# Mutating a helical minibinder against a CarD family transcriptional regulator

Target sequence: MYTVGDKVVYPMHGAGVIEKIEEKKILGETRKYYILKLPCGDMKVMIPVENSNDVGVREIISEEELKGVLSALKDDSSQMPSNWNRRYRENMEKLKTGDVMEVAEVVRNLVRMDRQKKLSTGEKKMLTNAKQILLSEIILVRDIGQNEANDIIDRAI

Starting minibinder, 65 residues: SREEEIEFIKEDIEITLDILENLKKQVYKYGNYDAAIKYEFYYEFYEFDMEILEFLLIEQEEAEQ

Predicted structure:
Amino acid sequence: MYTVGDKVVYPMHGAGVIEKIEEKKILGETRKYYILKLPCGDMKVMIPVENSNDVGVREIISEEELKGVLSALKDDSSQMPSNWNRRYRENMEKLKTGDVMEVAEVVRNLVRMDRQKKLSTGEKKMLTNAKQILLSEIILVRDIGQNEANDIIDRAI
Amino acid sequence: SREEEIEFIKEDIEITLDILENLKKQVYKYGNYDAAIKYEFYYEFYEFDMEILEFLLIEQEEAEQ
């Protein structure tokens, strides 16, 4: 159970600060939702209060864990299928977990492939999303601006 | 190729739509309201794939000019 002001990660969306709790009717049922404010832009997303763990919501990582993430960004790219269809599905499954290490792996591998101009259209959009997810968490962990967080990611890879 | 990518995304959308329809049935026919949470989650993946498909179709049309 989270409260207003908590910093959490919602899979596929990234890290944000819980701004408030509101009710919303979905498929005929009224449920409570956290309103999560993302650090980049004026984006807000809704997280179901009940069963939030079932969809993978977690607290942001510690600074020590972030150092491990940045170290992982420097590692050699992991093996990916040569077939872009399988790459897309495998990377999407990693992003769906919301696990910061898996997100970092996707970002690292796709950034390096993008530098070689080998990404499909779907993978370019996935990279944009994955990088925003990682960026949002770094911003909140270190309490820094978007440009500085972006530099940290770019320098690590 | 772009055509292969379009076909793949259409298939992925179709799979996700089948999942969404089953989750909706779980809510309305069987009273499984926990499925509503999963419905919201899978609807986001459907939207992600739809944006990719739209982008691919625009690129395909531009390439044919």

The site spans two parts of the target. One is built largely from strands and loops and includes Y10 to H13, I26 to E29, R31, Y33 and much of the stretch from M46 to V55. The other is mainly helical, with W84, N85, Y88, R89, M92 and K96 in one segment and S120 to G122, K125, M126 and N129 in another.

All structures and outcomes here are computed predictions, with no experimental check. Each step mutates the baseline, meaning the best design so far, and is compared with it. Mutations always refer to the binder.

## 1. D12L/I15E/E44S

D12L/I15E/E44S, with the first two mutations in helix 1 and the third in helix 2, ranks better and becomes the baseline. The starting design has no reliable placement on the target, so there are no old contacts to compare. Now binder L12 lies against target Y88 and R89, binder E15 forms a salt bridge with R89, and binder S44 just grazes target H13. A nonpolar side chain beside a tyrosine ring and an acid beside an arginine both make chemical sense, although the step isolates none of the mutations.

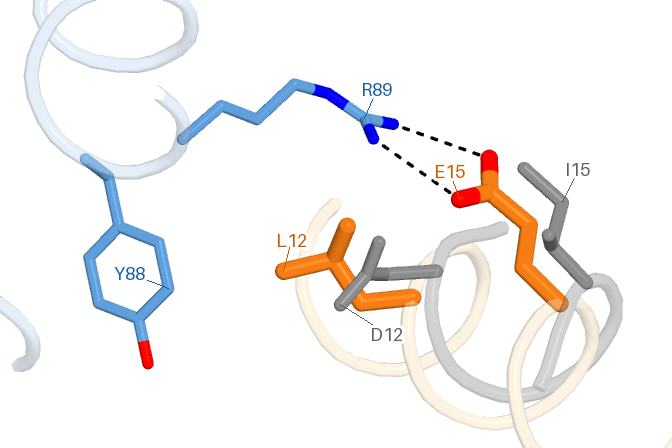
D12L and I15E beside target Y88 and R89, with old side chains in gray, new ones in orange and target residues in blue. These views use one predicted model apiece and draw its polar contacts as dashes; the description keeps to bonds found in a majority of the models.

## 2. E5V/I9K/E40T

E5V/I9K/E40T ranks far worse and is discarded. In the baseline, E5 of helix 1 rests against target W84, S120 and T121 and hydrogen bonds to the T121 backbone. Binder I9 only brushes target Y88, as binder E40 does target I26 and Y33. The variant cannot be placed with confidence. Valine's inability to make that hydrogen bond may matter, but the other mutations could contribute too.

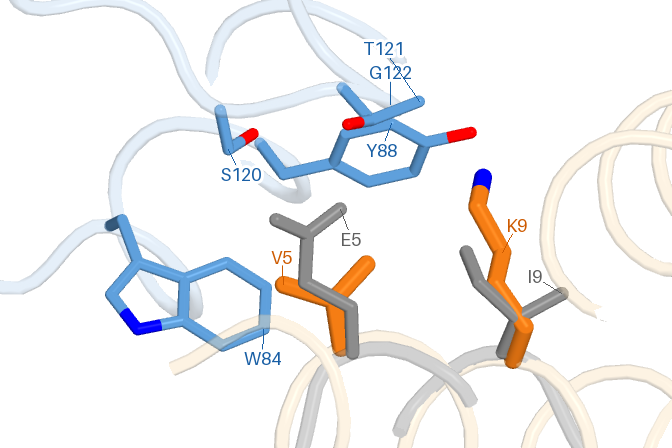
E5V and I9K laid onto the earlier design's pose, near target W84, Y88 and S120 to G122.

## 3. E59Q

With E59Q in helix 2, the design ranks about the same, and E59 stays. Glutamate and glutamine both make only glancing contact with target T121, which suggests that the charge matters little here.

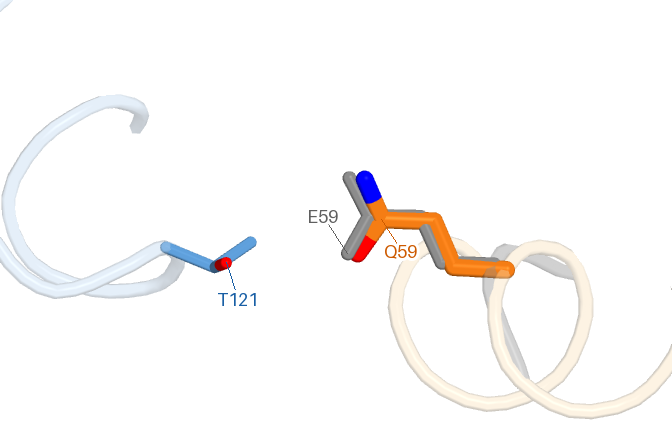
E59Q next to target T121.

## 4. A36P

A36P ranks worse and is not kept. The alanine, in helix 2, has only marginal contact with target L27 and R31, yet the proline variant has no dependable pose. Proline lacks the backbone NH used in helical hydrogen bonding, so a change in the helix itself is a plausible cause.

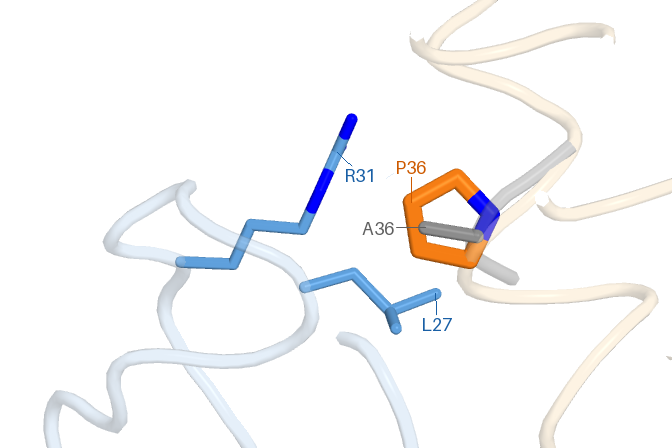
A36P laid onto the earlier design's pose, with target L27 and R31.

## 5. D34E

D34E leaves the ranking essentially unchanged, so the baseline stands. D34 in helix 2 hydrogen bonds to target N51, whereas the longer glutamate merely skims that residue. The hydrogen bond appears to be dispensable.

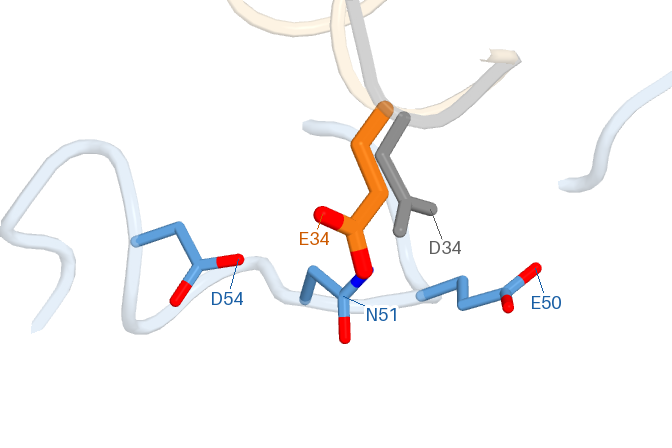
D34E with target E50, N51 and D54.

## 6. E5D/F8Y/E51K

The combination E5D/F8Y/E51K ranks worse and is dropped. All three positions are engaged in the baseline: binder E5 with target W84, S120 and T121, binder F8 with target W84, N85, Y88 and R89, and binder E51 in a salt bridge with target K125. The variant's placement is uncertain. Shortening the acid, adding a hydroxyl to an enclosed ring and setting lysine opposite lysine could each hurt, and their effects cannot be separated.

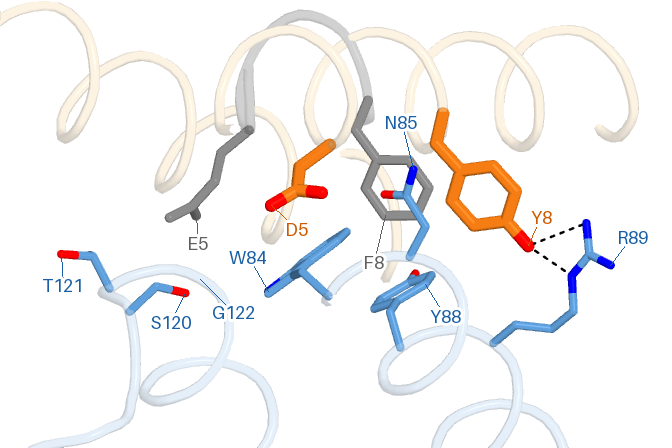
F8Y and E5D among target W84, N85, Y88, R89 and S120 to G122.

## 7. F45I

F45I ranks better and is carried forward. In helix 2, the phenylalanine contacts target M12 and K96, while isoleucine keeps only K96. One turn away, binder F41 gives up target Y10 and gains K96. A compact, beta-branched side chain may fit this spot better and let its neighbor settle differently, even though it touches less of the target itself.

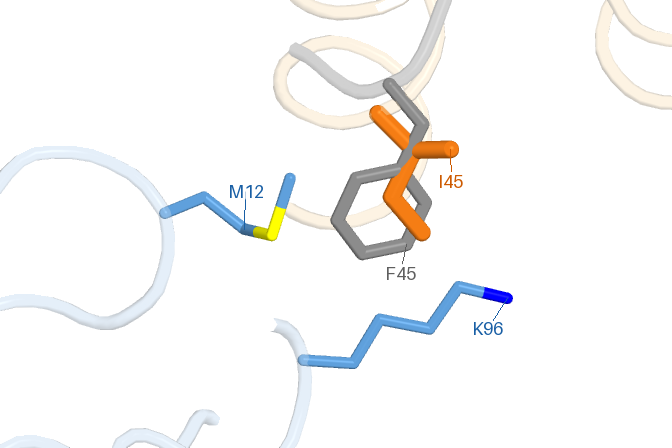
F45I with target M12 and K96.

## 8. I37F

I37F ranks worse, and the baseline keeps its isoleucine. That helix 2 residue contacts target N51, and the phenylalanine extends to target R31, P48 and E50 as well. Elsewhere, binder E11 gains a salt bridge with target R89, and binder F41 trades target V55 for Y10. The added contacts do not pay off, perhaps because the ring is too bulky for the helix to sit well.

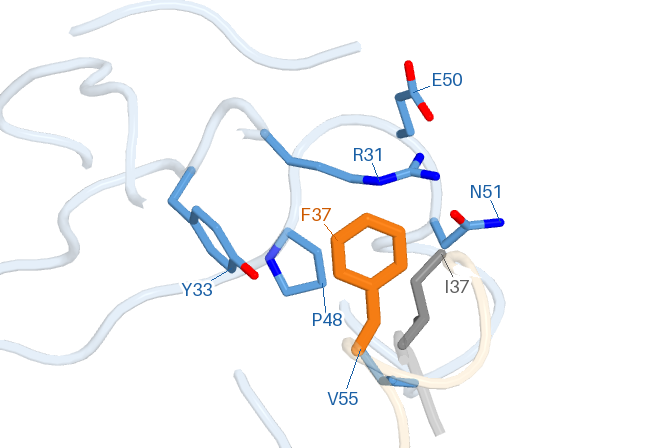
I37F among target R31, Y33, P48, E50, N51 and V55.

## 9. E40F

E40F ranks better, giving a new baseline. The glutamate in helix 2 touches target Y33 and hydrogen bonds to it. Phenylalanine gives up that bond and lies against target I26, Y33 and P48, a largely nonpolar patch that probably suits a ring better than a charge. Binder Y28, I37 and S44 also gain contacts with target G28, D54 and M12, respectively, while binder F41 loses target V55.

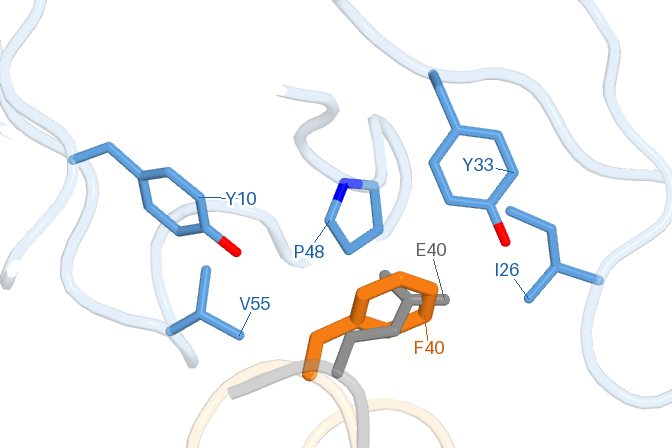
E40F with target Y10, I26, Y33, P48 and V55.

## 10. I37V

The I37V variant ranks better and is adopted. Isoleucine at this stage contacts target N51, D54 and V55, and valine exchanges D54 for P48. Binder F41 regains target V55, while binder Y28 loses a hydrogen bond to the backbone of target G28. Together with step 8, this suggests limited room at position 37, with the smallest side chain tried fitting best.

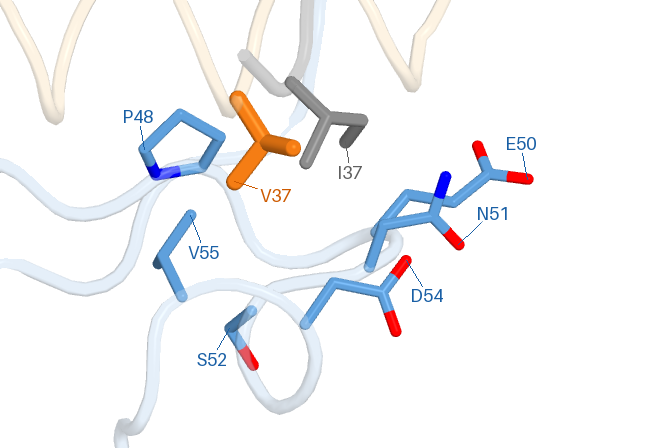
I37V near target P48, N51, D54 and V55.

## 11. Y33W

Y33W ranks level with the baseline and is not adopted. The binder's Y33, in helix 2, leans on target R31 and E50. Tryptophan adds target E29 and a hydrogen bond to E50, and binder D34 picks up a hydrogen bond to target N51. The contacts do not explain why these additions bring no gain.

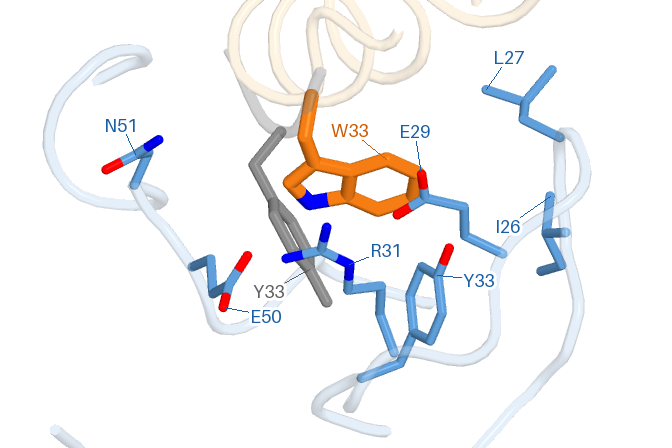
Binder mutation Y33W near target E29, R31, E50 and N51.

## 12. E5N/F40L/F41H/F48Q

E5N/F40L/F41H/F48Q ranks far worse, leaving the baseline in place. Beforehand, binder E5 touches target W84 and hydrogen bonds to target S120 and the G122 backbone. Binder F40 covers target I26, Y33 and P48, binder F41 meets target V55 and K96, and binder F48 sits among target M12, M92, L95, M126 and N129. No trustworthy pose remains afterwards. Losing so much aromatic surface is a likely cause, though no single mutation can be blamed.

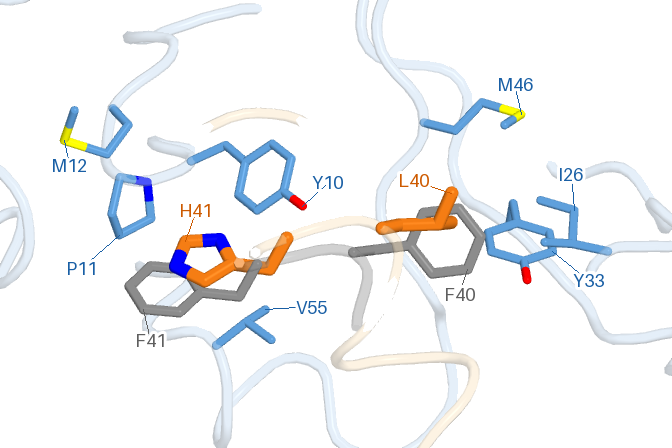
F40L and F41H with target Y10, P11, M12, I26, Y33, M46 and V55.

## 13. I45L

I45L ranks far worse and is rejected. Leucine keeps isoleucine's contact with target K96 and adds target M12. Binder S44 loses M12, binder I9 loses target Y88, binder F41 gains target P11, and binder E5 shifts a hydrogen bond from target S120 to the T121 backbone. These modest changes do not account for so large a drop. Since the two side chains are isomers, shape presumably matters here more than size or hydrophobicity.

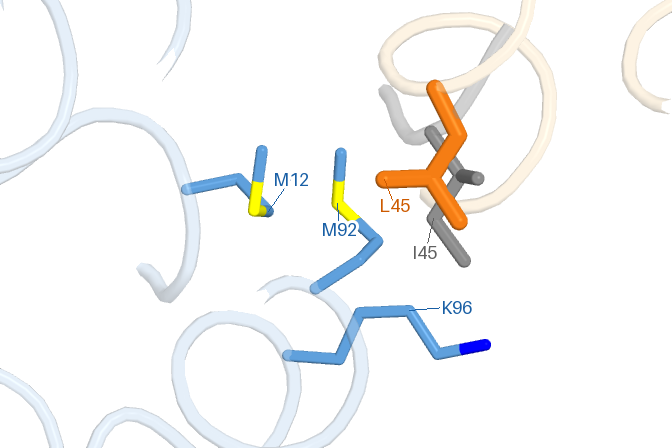
I45L beside target M12, M92 and K96.

## 14. D49E

After D49E the ranking is about the same, and the baseline is retained. D49 in helix 2 hydrogen bonds to target Y88, which the glutamate hardly contacts, so that bond seems to count for little. Several of the shifts in step 13 recur at binder E5, I9, F41 and S44, making them unlikely explanations for that step's drop.

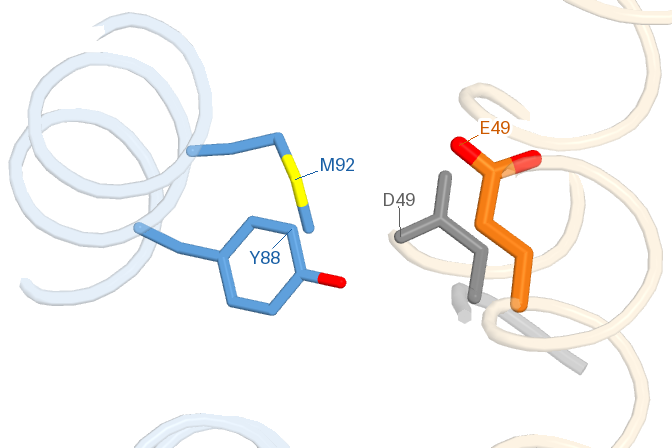
D49E with target Y88 and M92.

## 15. F55L

F55L ranks on a par with the baseline and is set aside. The phenylalanine in helix 2 rests on target T121 and K125, whereas leucine only grazes T121. Binder E11 and L12 gain contacts with target R89, and binder F41 with target P11. Binder S44 loses target M12 and H13, and binder F48 loses target L95. A ring appears unnecessary at position 55.

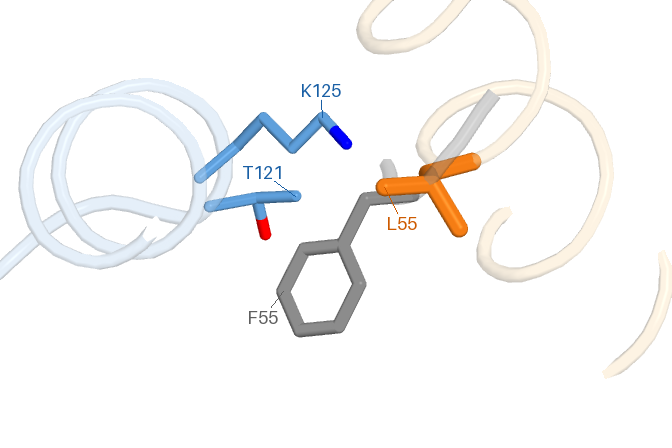
F55L beside target T121 and K125.

## 16. Y33W/D34A/D49E/F55L

Y33W/D34A/D49E/F55L ranks better, and all four mutations enter the baseline. Binder W33 keeps the tyrosine's contacts with target R31 and E50 and adds L27 and E29. Binder D34, which lies close to the like-charged target D54, gives way to an alanine that brushes target N51. Binder E49 lacks the aspartate's hydrogen bond to target Y88, and binder L55 retains target K125 but not T121. Among other shifts, binder F41 gains target P11 and M12.

Three of these mutations are neutral when made singly, so relief of charge repulsion by D34A is an attractive explanation. However, D34A is not tested alone, and the gain may depend on the combination.

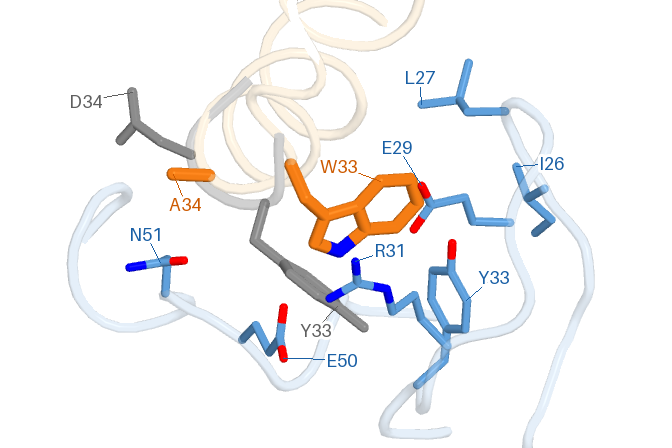
Binder mutations Y33W and D34A near target L27, E29, R31, E50 and N51.

## 17. W33Y

The reversion W33Y ranks about the same, so tryptophan stays. Tyrosine keeps target E29 and R31 but loses L27 and E50, while binder Y28 gains contact with target G28 and a hydrogen bond to its backbone. As in step 11, either aromatic serves, suggesting that tryptophan is not needed for the gain in step 16.

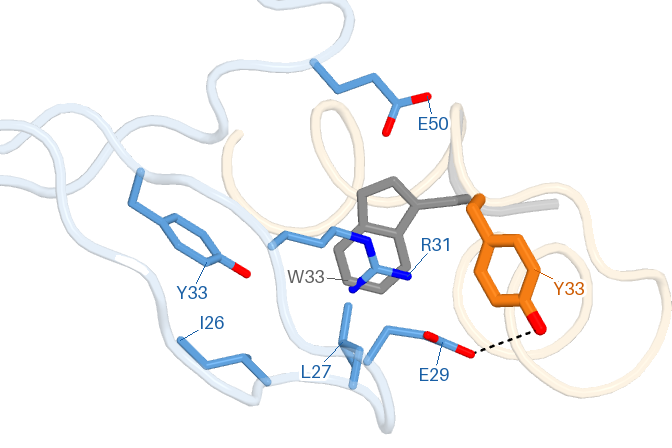
W33Y near target L27, E29, R31 and E50.

## 18. W33E/F41E/I45W/E59S

With W33E/F41E/I45W/E59S the design ranks far worse, and none of the mutations is kept. In place of the tryptophan's broad contact, binder E33 forms a salt bridge with target R31 but sits near the acidic target residues E29 and E50. Binder E41 holds no stable contact where F41 meets target P11, M12, V55 and K96. Binder W45 adds target M12 to K96, binder S59 loses the glutamate's contact and hydrogen bond with target T121, and binder V27 gains target L27. Repulsion, lost nonpolar contact and extra bulk may all contribute.

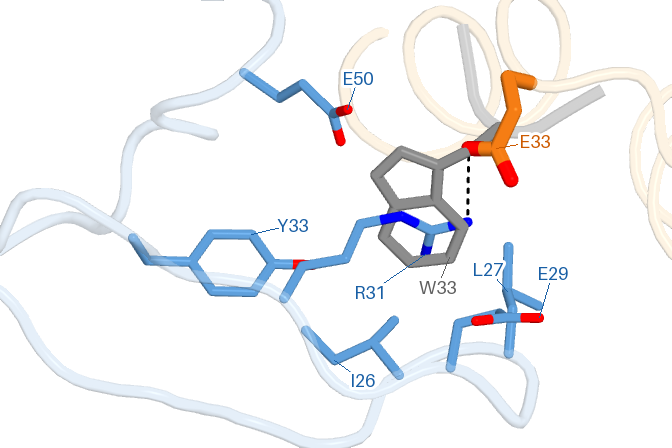
W33E with target L27, E29, R31 and E50.

## 19. L12V

L12V makes little difference to the ranking, and leucine remains. Binder L12 lies against target Y88, whereas the shorter valine only skims target Y88 and R89. Close contact at this position appears to be optional.

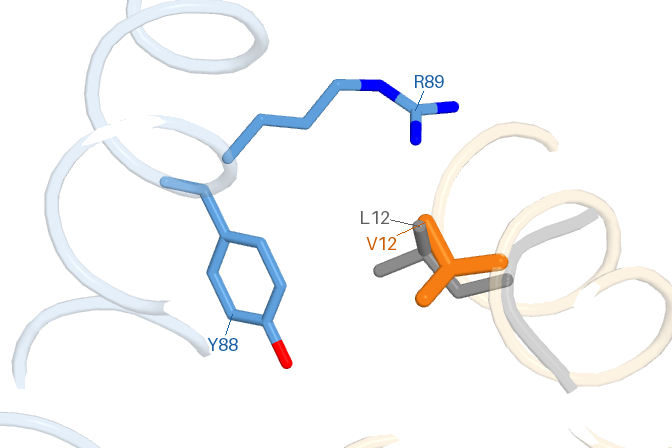
L12V beside target Y88 and R89.

## The final design

The best design is the one from step 16, which ranks far better than the start and has a confidently predicted interface. It carries D12L/I15E/Y33W/D34A/I37V/E40F/E44S/F45I/D49E/F55L.

Final sequence: SREEEIEFIKELIEETLDILENLKKQVYKYGNWAAAVKYFFYYSIYEFEMEILELLLIEQEEAEQ

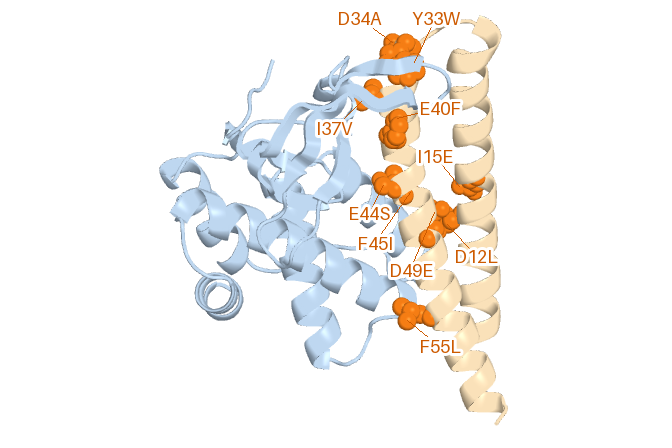
The whole final complex, with the target in pale blue, the binder in pale orange and side chains that differ from the start as orange spheres.

## What this target wants from a binder

Against the target's strands and loops, the predictions favor a nonpolar face on helix 2 with well-matched shapes. Single mutations give the clearest evidence: phenylalanine at binder position 40 over target I26, Y33 and P48, a small valine at 37 beside target P48, N51 and V55, and isoleucine at 45 against the neighboring helical residue, target K96. Binder F41 spans target P11, M12, V55 and K96, and either tyrosine or tryptophan serves at binder position 33. An uncharged residue at 34 may help by avoiding repulsion from target D54.

On the target's helical side, the favored design places binder F8 among target W84, N85, Y88 and R89, with binder F48 and I52 supplying nonpolar contact around target Y88, M92 and K125. Acids handle the polar partners: binder E5 hydrogen bonds to the backbone of target T121, binder E11 and E15 pair with target R89, and binder E51 pairs with target K125. These roles rest on modelled contacts and, in some cases, combined mutations, so they are less certain. Binder positions 12, 49, 55 and 59 tolerate the conservative changes tried.

The predictions disfavor proline at binder position 36, phenylalanine at 37, and phenylalanine or especially leucine at 45. They also disfavor the tested combinations that replace binder E5, reverse the charge of E51, or put polar side chains in place of F41 and F48. Touching more of the target is not enough to improve a design, and at positions 37 and 45 fit appears to matter more.